The target is a mannose-6-phosphate isomerase type II C-terminal domain-containing protein from a Deltaproteobacteria bacterium.

Target sequence: MLDDDGMDMDMDAEVYLVTPKGFYFDEDVYIEKKWGTEQIIHNEDHCVKIMAIKPNCKVSYHWHSKKAETFILISGQLVVEVQLQDATKEIIYLTEQFQSITLMPNVPHTFYTPNEKSAIFIEASTHDDTDDSFRITSSTCPGDE

Starting binder: RFSLFFSGSKNLSFIVIYDEETGKYYLLSLDFKGETVDHVMEELDPDDPEVKELIRELKERRR

Predicted complex (target, then binder):
Amino acid sequence: MLDDDGMDMDMDAEVYLVTPKGFYFDEDVYIEKKWGTEQIIHNEDHCVKIMAIKPNCKVSYHWHSKKAETFILISGQLVVEVQLQDATKEIIYLTEQFQSITLMPNVPHTFYTPNEKSAIFIEASTHDDTDDSFRITSSTCPGDE
Amino acid sequence: RFSLFFSGSKNLSFIVIYDEETGKYYLLSLDFKGETVDHVMEELDPDDPEVKELIRELKERRR
């Protein structure tokens, strides 16, 4: 285990980061969104993110051309809507800690909380490219008027 | 509140999660299988000396 020379992470949850081979992480990529936050803690051959979503927010309906991802619920509850090939929607509820859903490439989806509480989940995926997300709708949150 | 520790080689990664509501620590293991990931969760024993040492090391790495 090597020296940890710094992590610029400021979250309500305590998070410890150890990269493979390096045993420390110079910095995380922390992305604020209208609906919550994405914290990328590792993005090499695989990507691991901590995702936090605010209550009453619905994320942009979107899809990825390359990334396959699995959401693993850590806190709260999460609803994931998935658009099927026949254009109908499937609704998946993650209501217990560590329940998960896998979203393959080219599958449009969105997510939101089913109640007035926030949710935290892990996104474990193949490598994340910033230009691999294609939005169909905008995200919505209270106060968008 | 939750704490995360990530360590691995090849396609295996480990995340330590602390749930402040229950005071419990969990180990989430991620075994990446290409486009999918197998995950296994287990509760860590807070009285196990190896678990205590792991938690101590993780806390020392925080800012």

All structures and binding effects described here are computed, not measured.

## Step 1

The starting binder receives p.Arg1Glu/p.Ser3Lys/p.Tyr26Asn/p.Glu35Ile. The original residues touch target Ala13, Tyr16, Phe98 and the Ala68/Met104 pair, respectively. The variant ranks far worse and is discarded. No reliable pose emerges, but losing the aromatic contact with target Phe98 may contribute.

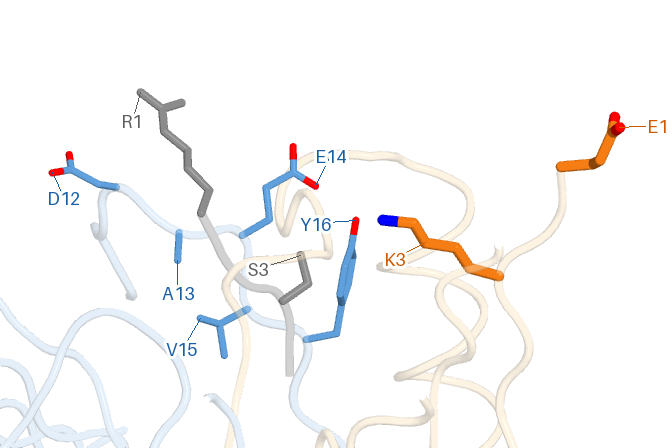
Mutations p.Arg1Glu/p.Ser3Lys (old side chains gray, new orange) are overlaid on the starting pose near target Ala13 and Tyr16 (blue). The close-ups each come from a single predicted structure, whose polar contacts are dashed; the discussion ignores those that don't recur across predictions.

## Step 2

In p.Arg1Lys/p.Phe2Leu/p.Leu4Met/p.Ser7Asn, binder Arg1 initially touches target Ala13, Phe2 touches Ile74 and Ser75, and Leu4 meets Tyr16 and Ile50. Predicted binding is essentially unchanged, so the incumbent stays. Lys1 forms a backbone hydrogen bond with target Asp12 and Leu2 moves to Ala13, suggesting an adaptable terminus.

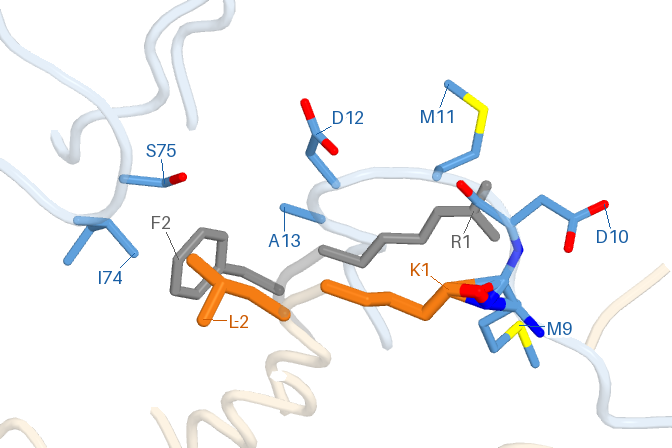
Mutations p.Arg1Lys/p.Phe2Leu appear with target Asp12, Ala13 and Ile74.

## Step 3

Before p.Phe14Glu/p.Tyr18Lys/p.Leu28Gly/p.His39Tyr, binder strand residues Leu28 and His39 rest against target Ile72, and His39 hydrogen-bonds to Ser100. The variant scores above the start and becomes the incumbent.

Tyr39 keeps the histidine's contacts and adds a hydrogen bond to the backbone of target Phe98. Gly28 loses contact, but in the shifted pose binder Ile17 reaches target Ile122, Leu30 reaches Val48, and Tyr26 hydrogen-bonds to Gln97. Tyrosine's longer reach and the room left by glycine may improve the fit, although neither is tested alone.

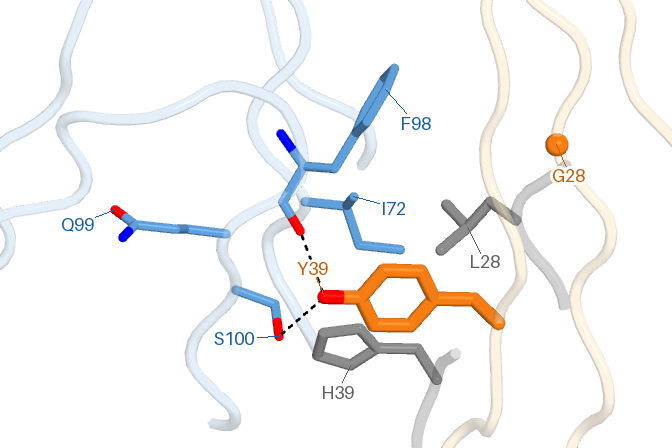
Mutations p.His39Tyr/p.Leu28Gly appear with target Ile72, Phe98 and Ser100.

## Step 4

The set p.Ser9Phe/p.Leu30Ser/p.Phe32Gln/p.Glu42Met alters Leu30 and Phe32, which share target Val48; Phe32 also covers His46, Ala124 and Ser125. Predicted binding is greatly reduced. The binder cannot be placed confidently, plausibly because polar side chains cover this largely nonpolar patch poorly.

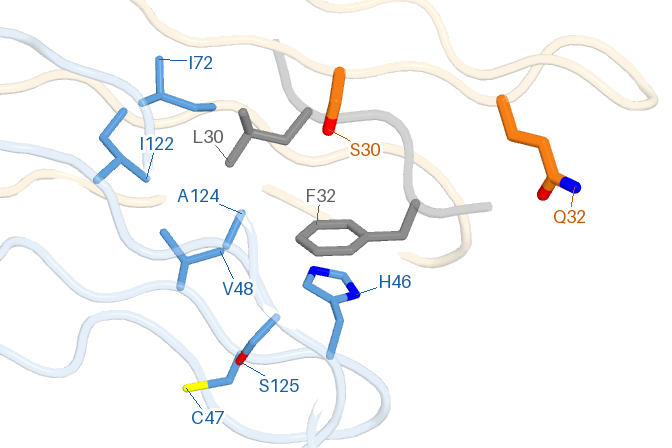
An overlay shows p.Phe32Gln/p.Leu30Ser near target His46, Val48 and Ala124.

## Step 5

Next comes p.Ile17Leu/p.Leu27Val/p.Glu35Arg/p.Glu42Met. Binder Ile17 contacts target Ile74 and Ile122, while loop residue Glu35 contacts Ala68 and Met104. The variant ranks about level and is not kept. Leu17 trades target Ile74 for Ile50, and Arg35 retains both partners. The tolerated charge reversal suggests that position 35 packs through its carbon chain.

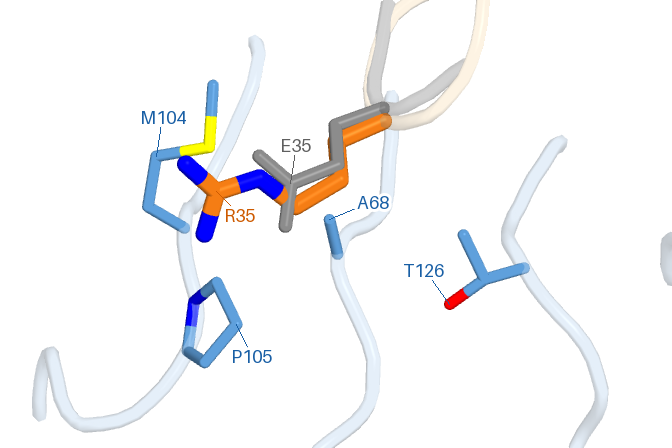
Mutation p.Glu35Arg appears with target Ala68 and Met104.

## Step 6

Of the residues changed by p.Ser3Ala/p.Leu4Glu/p.Ile17Leu/p.Glu57Arg, only Ile17 has steady partners, target Ile74 and Ile122. Predicted binding is about the same, and the incumbent remains. Leu17 keeps both and adds target Ile50, so either branched aliphatic residue seems to suit this isoleucine cluster.

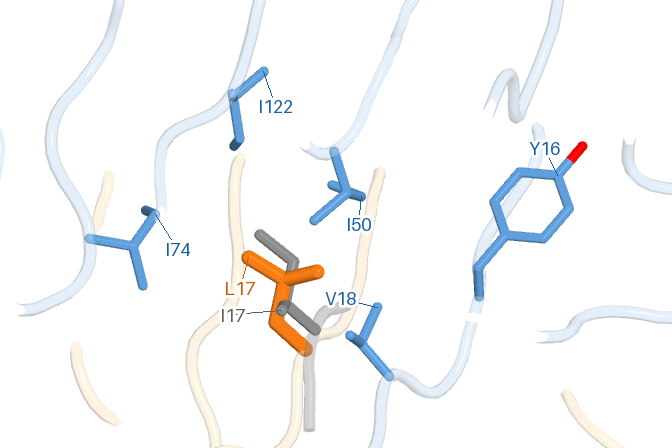
Superposed binders show p.Ile17Leu beside target Ile50, Ile74 and Ile122.

## Step 7

With p.Asp19Gln/p.Leu27Arg/p.Phe32Glu/p.Leu58Lys, the main contact affected is that of Phe32 around target Val48; Asp19 and Leu58 only graze target Ser75 and Phe23. The variant scores far below the incumbent and has no dependable pose. The cost of burying a carboxylate at position 32 is one likely reason.

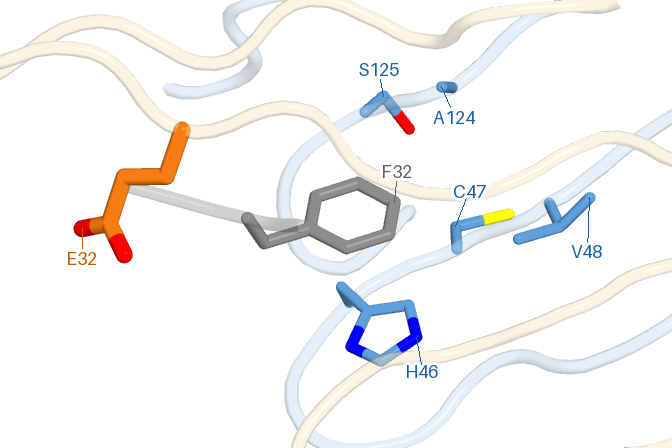
An overlay places p.Phe32Glu near target Val48 and Ala124.

## Step 8

The mutations are p.Lys10Gln/p.Tyr26Leu/p.Leu27Met/p.Phe32His. Binder Lys10 forms a salt bridge with target Asp45, Tyr26 meets Gln97 and Phe98, and Phe32 covers the Val48 patch. The combination is predicted to weaken binding sharply.

In a different pose, His32 hydrogen-bonds to target Thr70 but leaves Val48, and both the salt bridge and the Gln97 bond disappear. A smaller, polar ring may replace phenylalanine poorly, though the other losses could also matter.

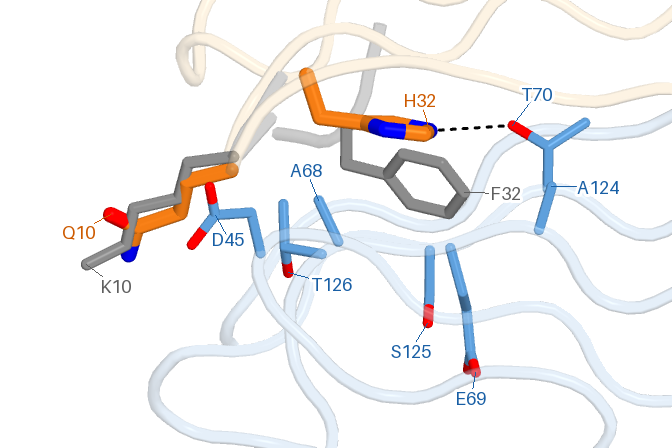
Superposed binders show p.Phe32His/p.Lys10Gln with target Asp45, Thr70 and Ser125.

## Step 9

Among the sites of p.Arg1Gln/p.Leu4Phe/p.Phe32Glu/p.Arg62Ile, Phe32 alone steadily touches the target, around Val48 and Ala124. The variant underperforms badly in silico, yielding no convincing complex. Since the other sites lack stable contacts, suspicion again falls on Glu32.

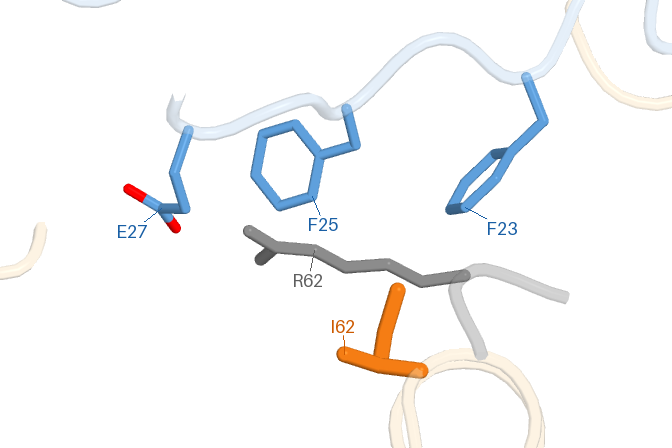
An overlay shows p.Arg62Ile near target Phe23 and Phe25.

## Step 10

The set p.Ser9Thr/p.Tyr39Leu/p.Arg61Ser/p.Arg62Tyr replaces Tyr39, hydrogen-bonded to target Phe98 and Ser100, and helix residue Arg61, which leans on target Phe23. It ranks far worse.

Leu39 still touches target Ile72, but its side chain cannot hydrogen-bond. Ser61 loses contact, and binder Leu30 and Phe32 leave target Val48. Tyr62 gains hydrogen bonds to the target backbone from Tyr16 to Val18, which apparently cannot offset the losses along the binder's strands.

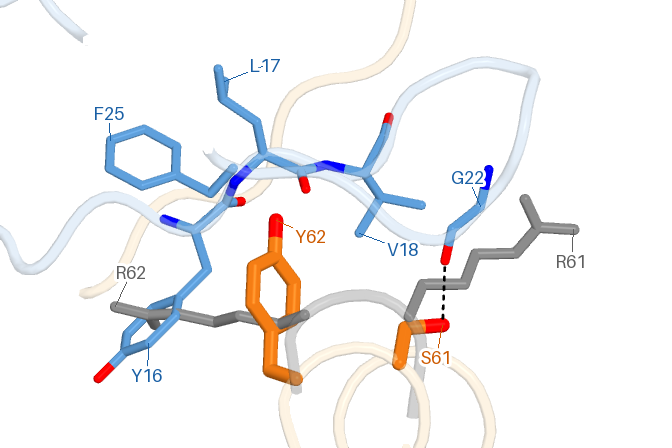
Superposed binders show p.Arg62Tyr/p.Arg61Ser with target Tyr16, Leu17 and Val18.

## Step 11

In p.Ser7Ile/p.Ile15Gly/p.Gly28Pro/p.Leu58Arg, binder Ser7, Ile15 and Leu58 initially just brush target Pro20, Val48 and Phe23, respectively. Predicted binding is much reduced, and the pose is uncertain. Such light contacts hardly explain this; glycine and proline may instead destabilize the binder's strands.

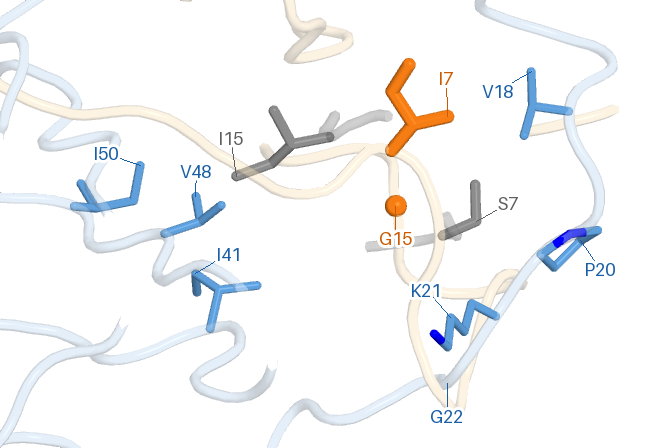
An overlay places p.Ser7Ile/p.Ile15Gly near target Pro20 and Val48.

## Step 12

The combination p.Arg1Ile/p.Phe5Leu/p.Leu30Asp/p.Arg61Met changes Leu30, on target Val48, and Arg61, on target Phe23. It scores far below the incumbent, without a trustworthy pose. As with serine in step 4, a polar residue at position 30 probably suits the valine poorly.

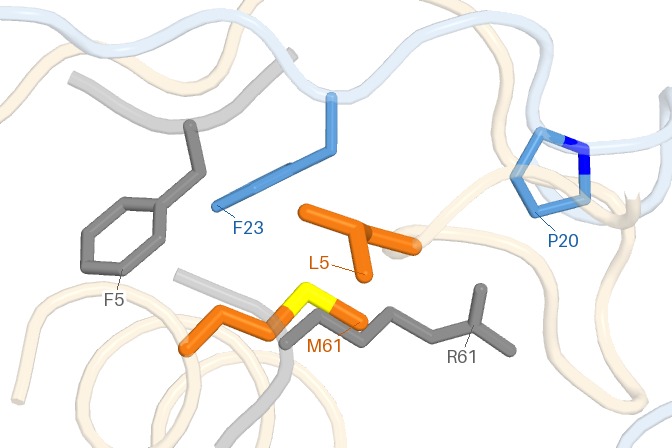
An overlay shows p.Arg61Met/p.Phe5Leu with target Pro20 and Phe23.

## Step 13

Here p.Phe5Val/p.Phe6Leu/p.Phe32Pro/p.Arg62Pro alters one residue in steady contact, Phe32 on the target's Val48 patch. The variant ranks far worse. It docks differently, with Val5 on target Tyr16 and Pro32 disengaged. Losing the ring may be compounded by prolines distorting a strand and the helix.

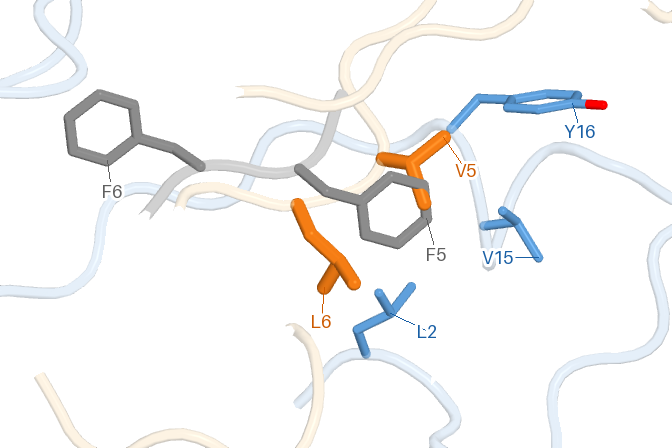
Superposed binders show p.Phe6Leu/p.Phe5Val near target Val15 and Tyr16.

## Step 14

Before p.Glu14Arg/p.Phe32Trp/p.Tyr39Arg/p.Met41Leu, binder Phe32 covers target Val48, Tyr39 engages Ile72, Phe98 and Ser100, and Met41 touches Phe98 and Ile122. The set is predicted to weaken binding greatly, and no clear pose results. Tryptophan may be too bulky, or arginine ill suited to target Ile72; these effects cannot be separated.

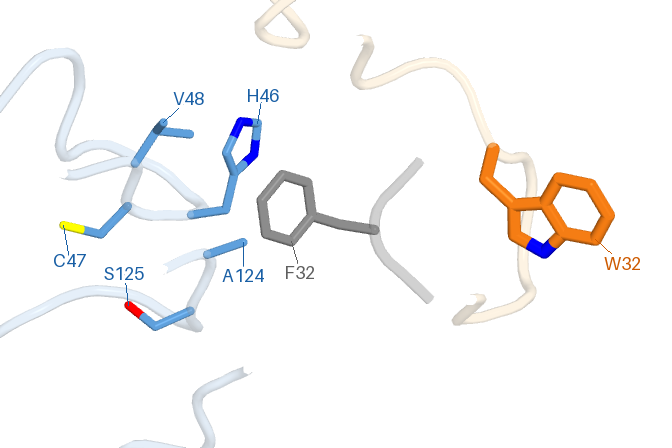
An overlay places p.Phe32Trp near target His46, Val48 and Ala124.

## Step 15

The mutations p.Leu12Ala/p.Tyr39Glu/p.Met41Leu/p.Arg56Val also replace Tyr39 and Met41, both partners of target Phe98. The variant heavily underperforms in silico and cannot be positioned reliably. Glutamate probably lacks the reach and packing surface of tyrosine, although Leu41 may share the blame.

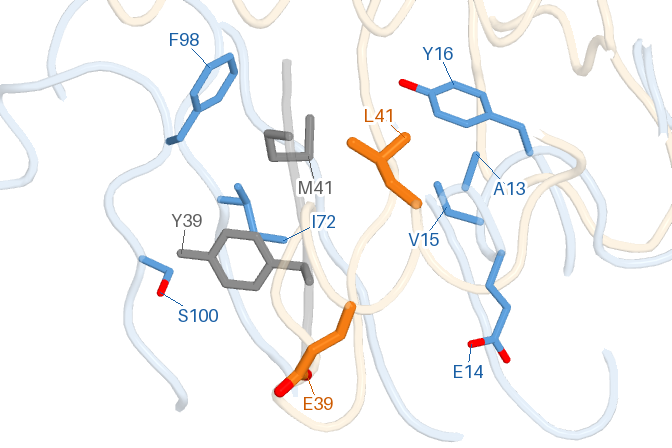
An overlay shows p.Tyr39Glu/p.Met41Leu near target Ile72, Phe98 and Ser100.

## Step 16

In p.Phe6Pro/p.Ser13Ile/p.Glu35Leu/p.Glu57Lys, only Glu35 begins with steady contacts, to target Ala68 and Met104. Predicted binding is improved, and the variant becomes the incumbent.

Ile13 now lies against target His42 and Val48, while Leu35 keeps the glutamate's partners. As the pose shifts, binder Asp19 hydrogen-bonds to target Gln97, Lys10 loses its salt bridge, and Phe32 leaves target Val48 but retains its other contacts. Added nonpolar packing at positions 13 and 35 plausibly helps, though neither effect is isolated.

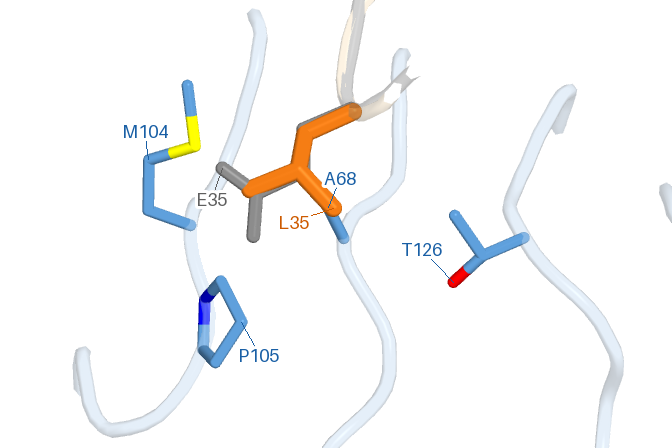
Mutation p.Glu35Leu appears with target Ala68 and Met104.

## What the predictions favor

The best design carries the mutations of steps 3 and 16 and ranks far better than the start.

Final binder: RFSLFPSGSKNLIEIVIKDEETGKYYLGSLDFKGLTVDYVMEELDPDDPEVKELIRKLKERRR

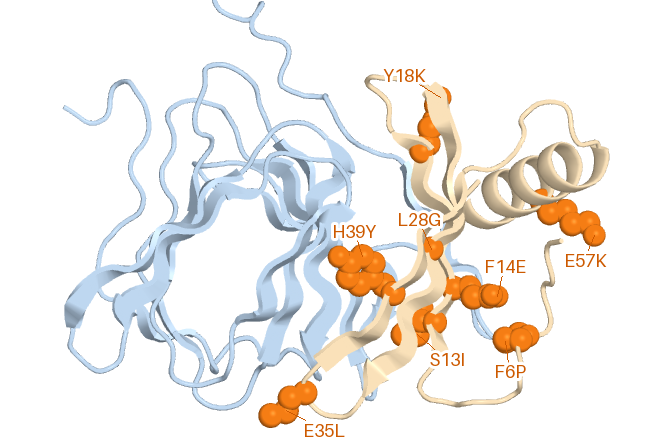
The final complex shows the target in pale blue, the binder in pale orange and the mutated side chains as orange spheres.

The predictions favor a binder whose strands lay hydrophobic side chains across the target's strands. Although mutations always come in groups, the best-supported choices are binder Phe32, a nonpolar ring against target His46, Ala124 and Ser125, and Tyr39, which combines packing on target Ile72 with hydrogen bonds to Ser100 and the Phe98 backbone.

Around these, the models favor aliphatic residues at binder positions 13 and 30 for target Val48, and isoleucine or leucine at 17 for target Ile122. Binder Tyr26 and Met41 cover target Phe98, with Tyr26 also hydrogen-bonding to Gln97. Binder position 35 accepts varied side chains, with leucine in the best design, and the N-terminus tolerates several changes.

The predictions argue against replacing binder Phe32 or Tyr39, making position 30 polar, or putting proline into the strands. Glycine seems to depend on its site, accompanying a predicted gain at position 28 but a large loss at 15.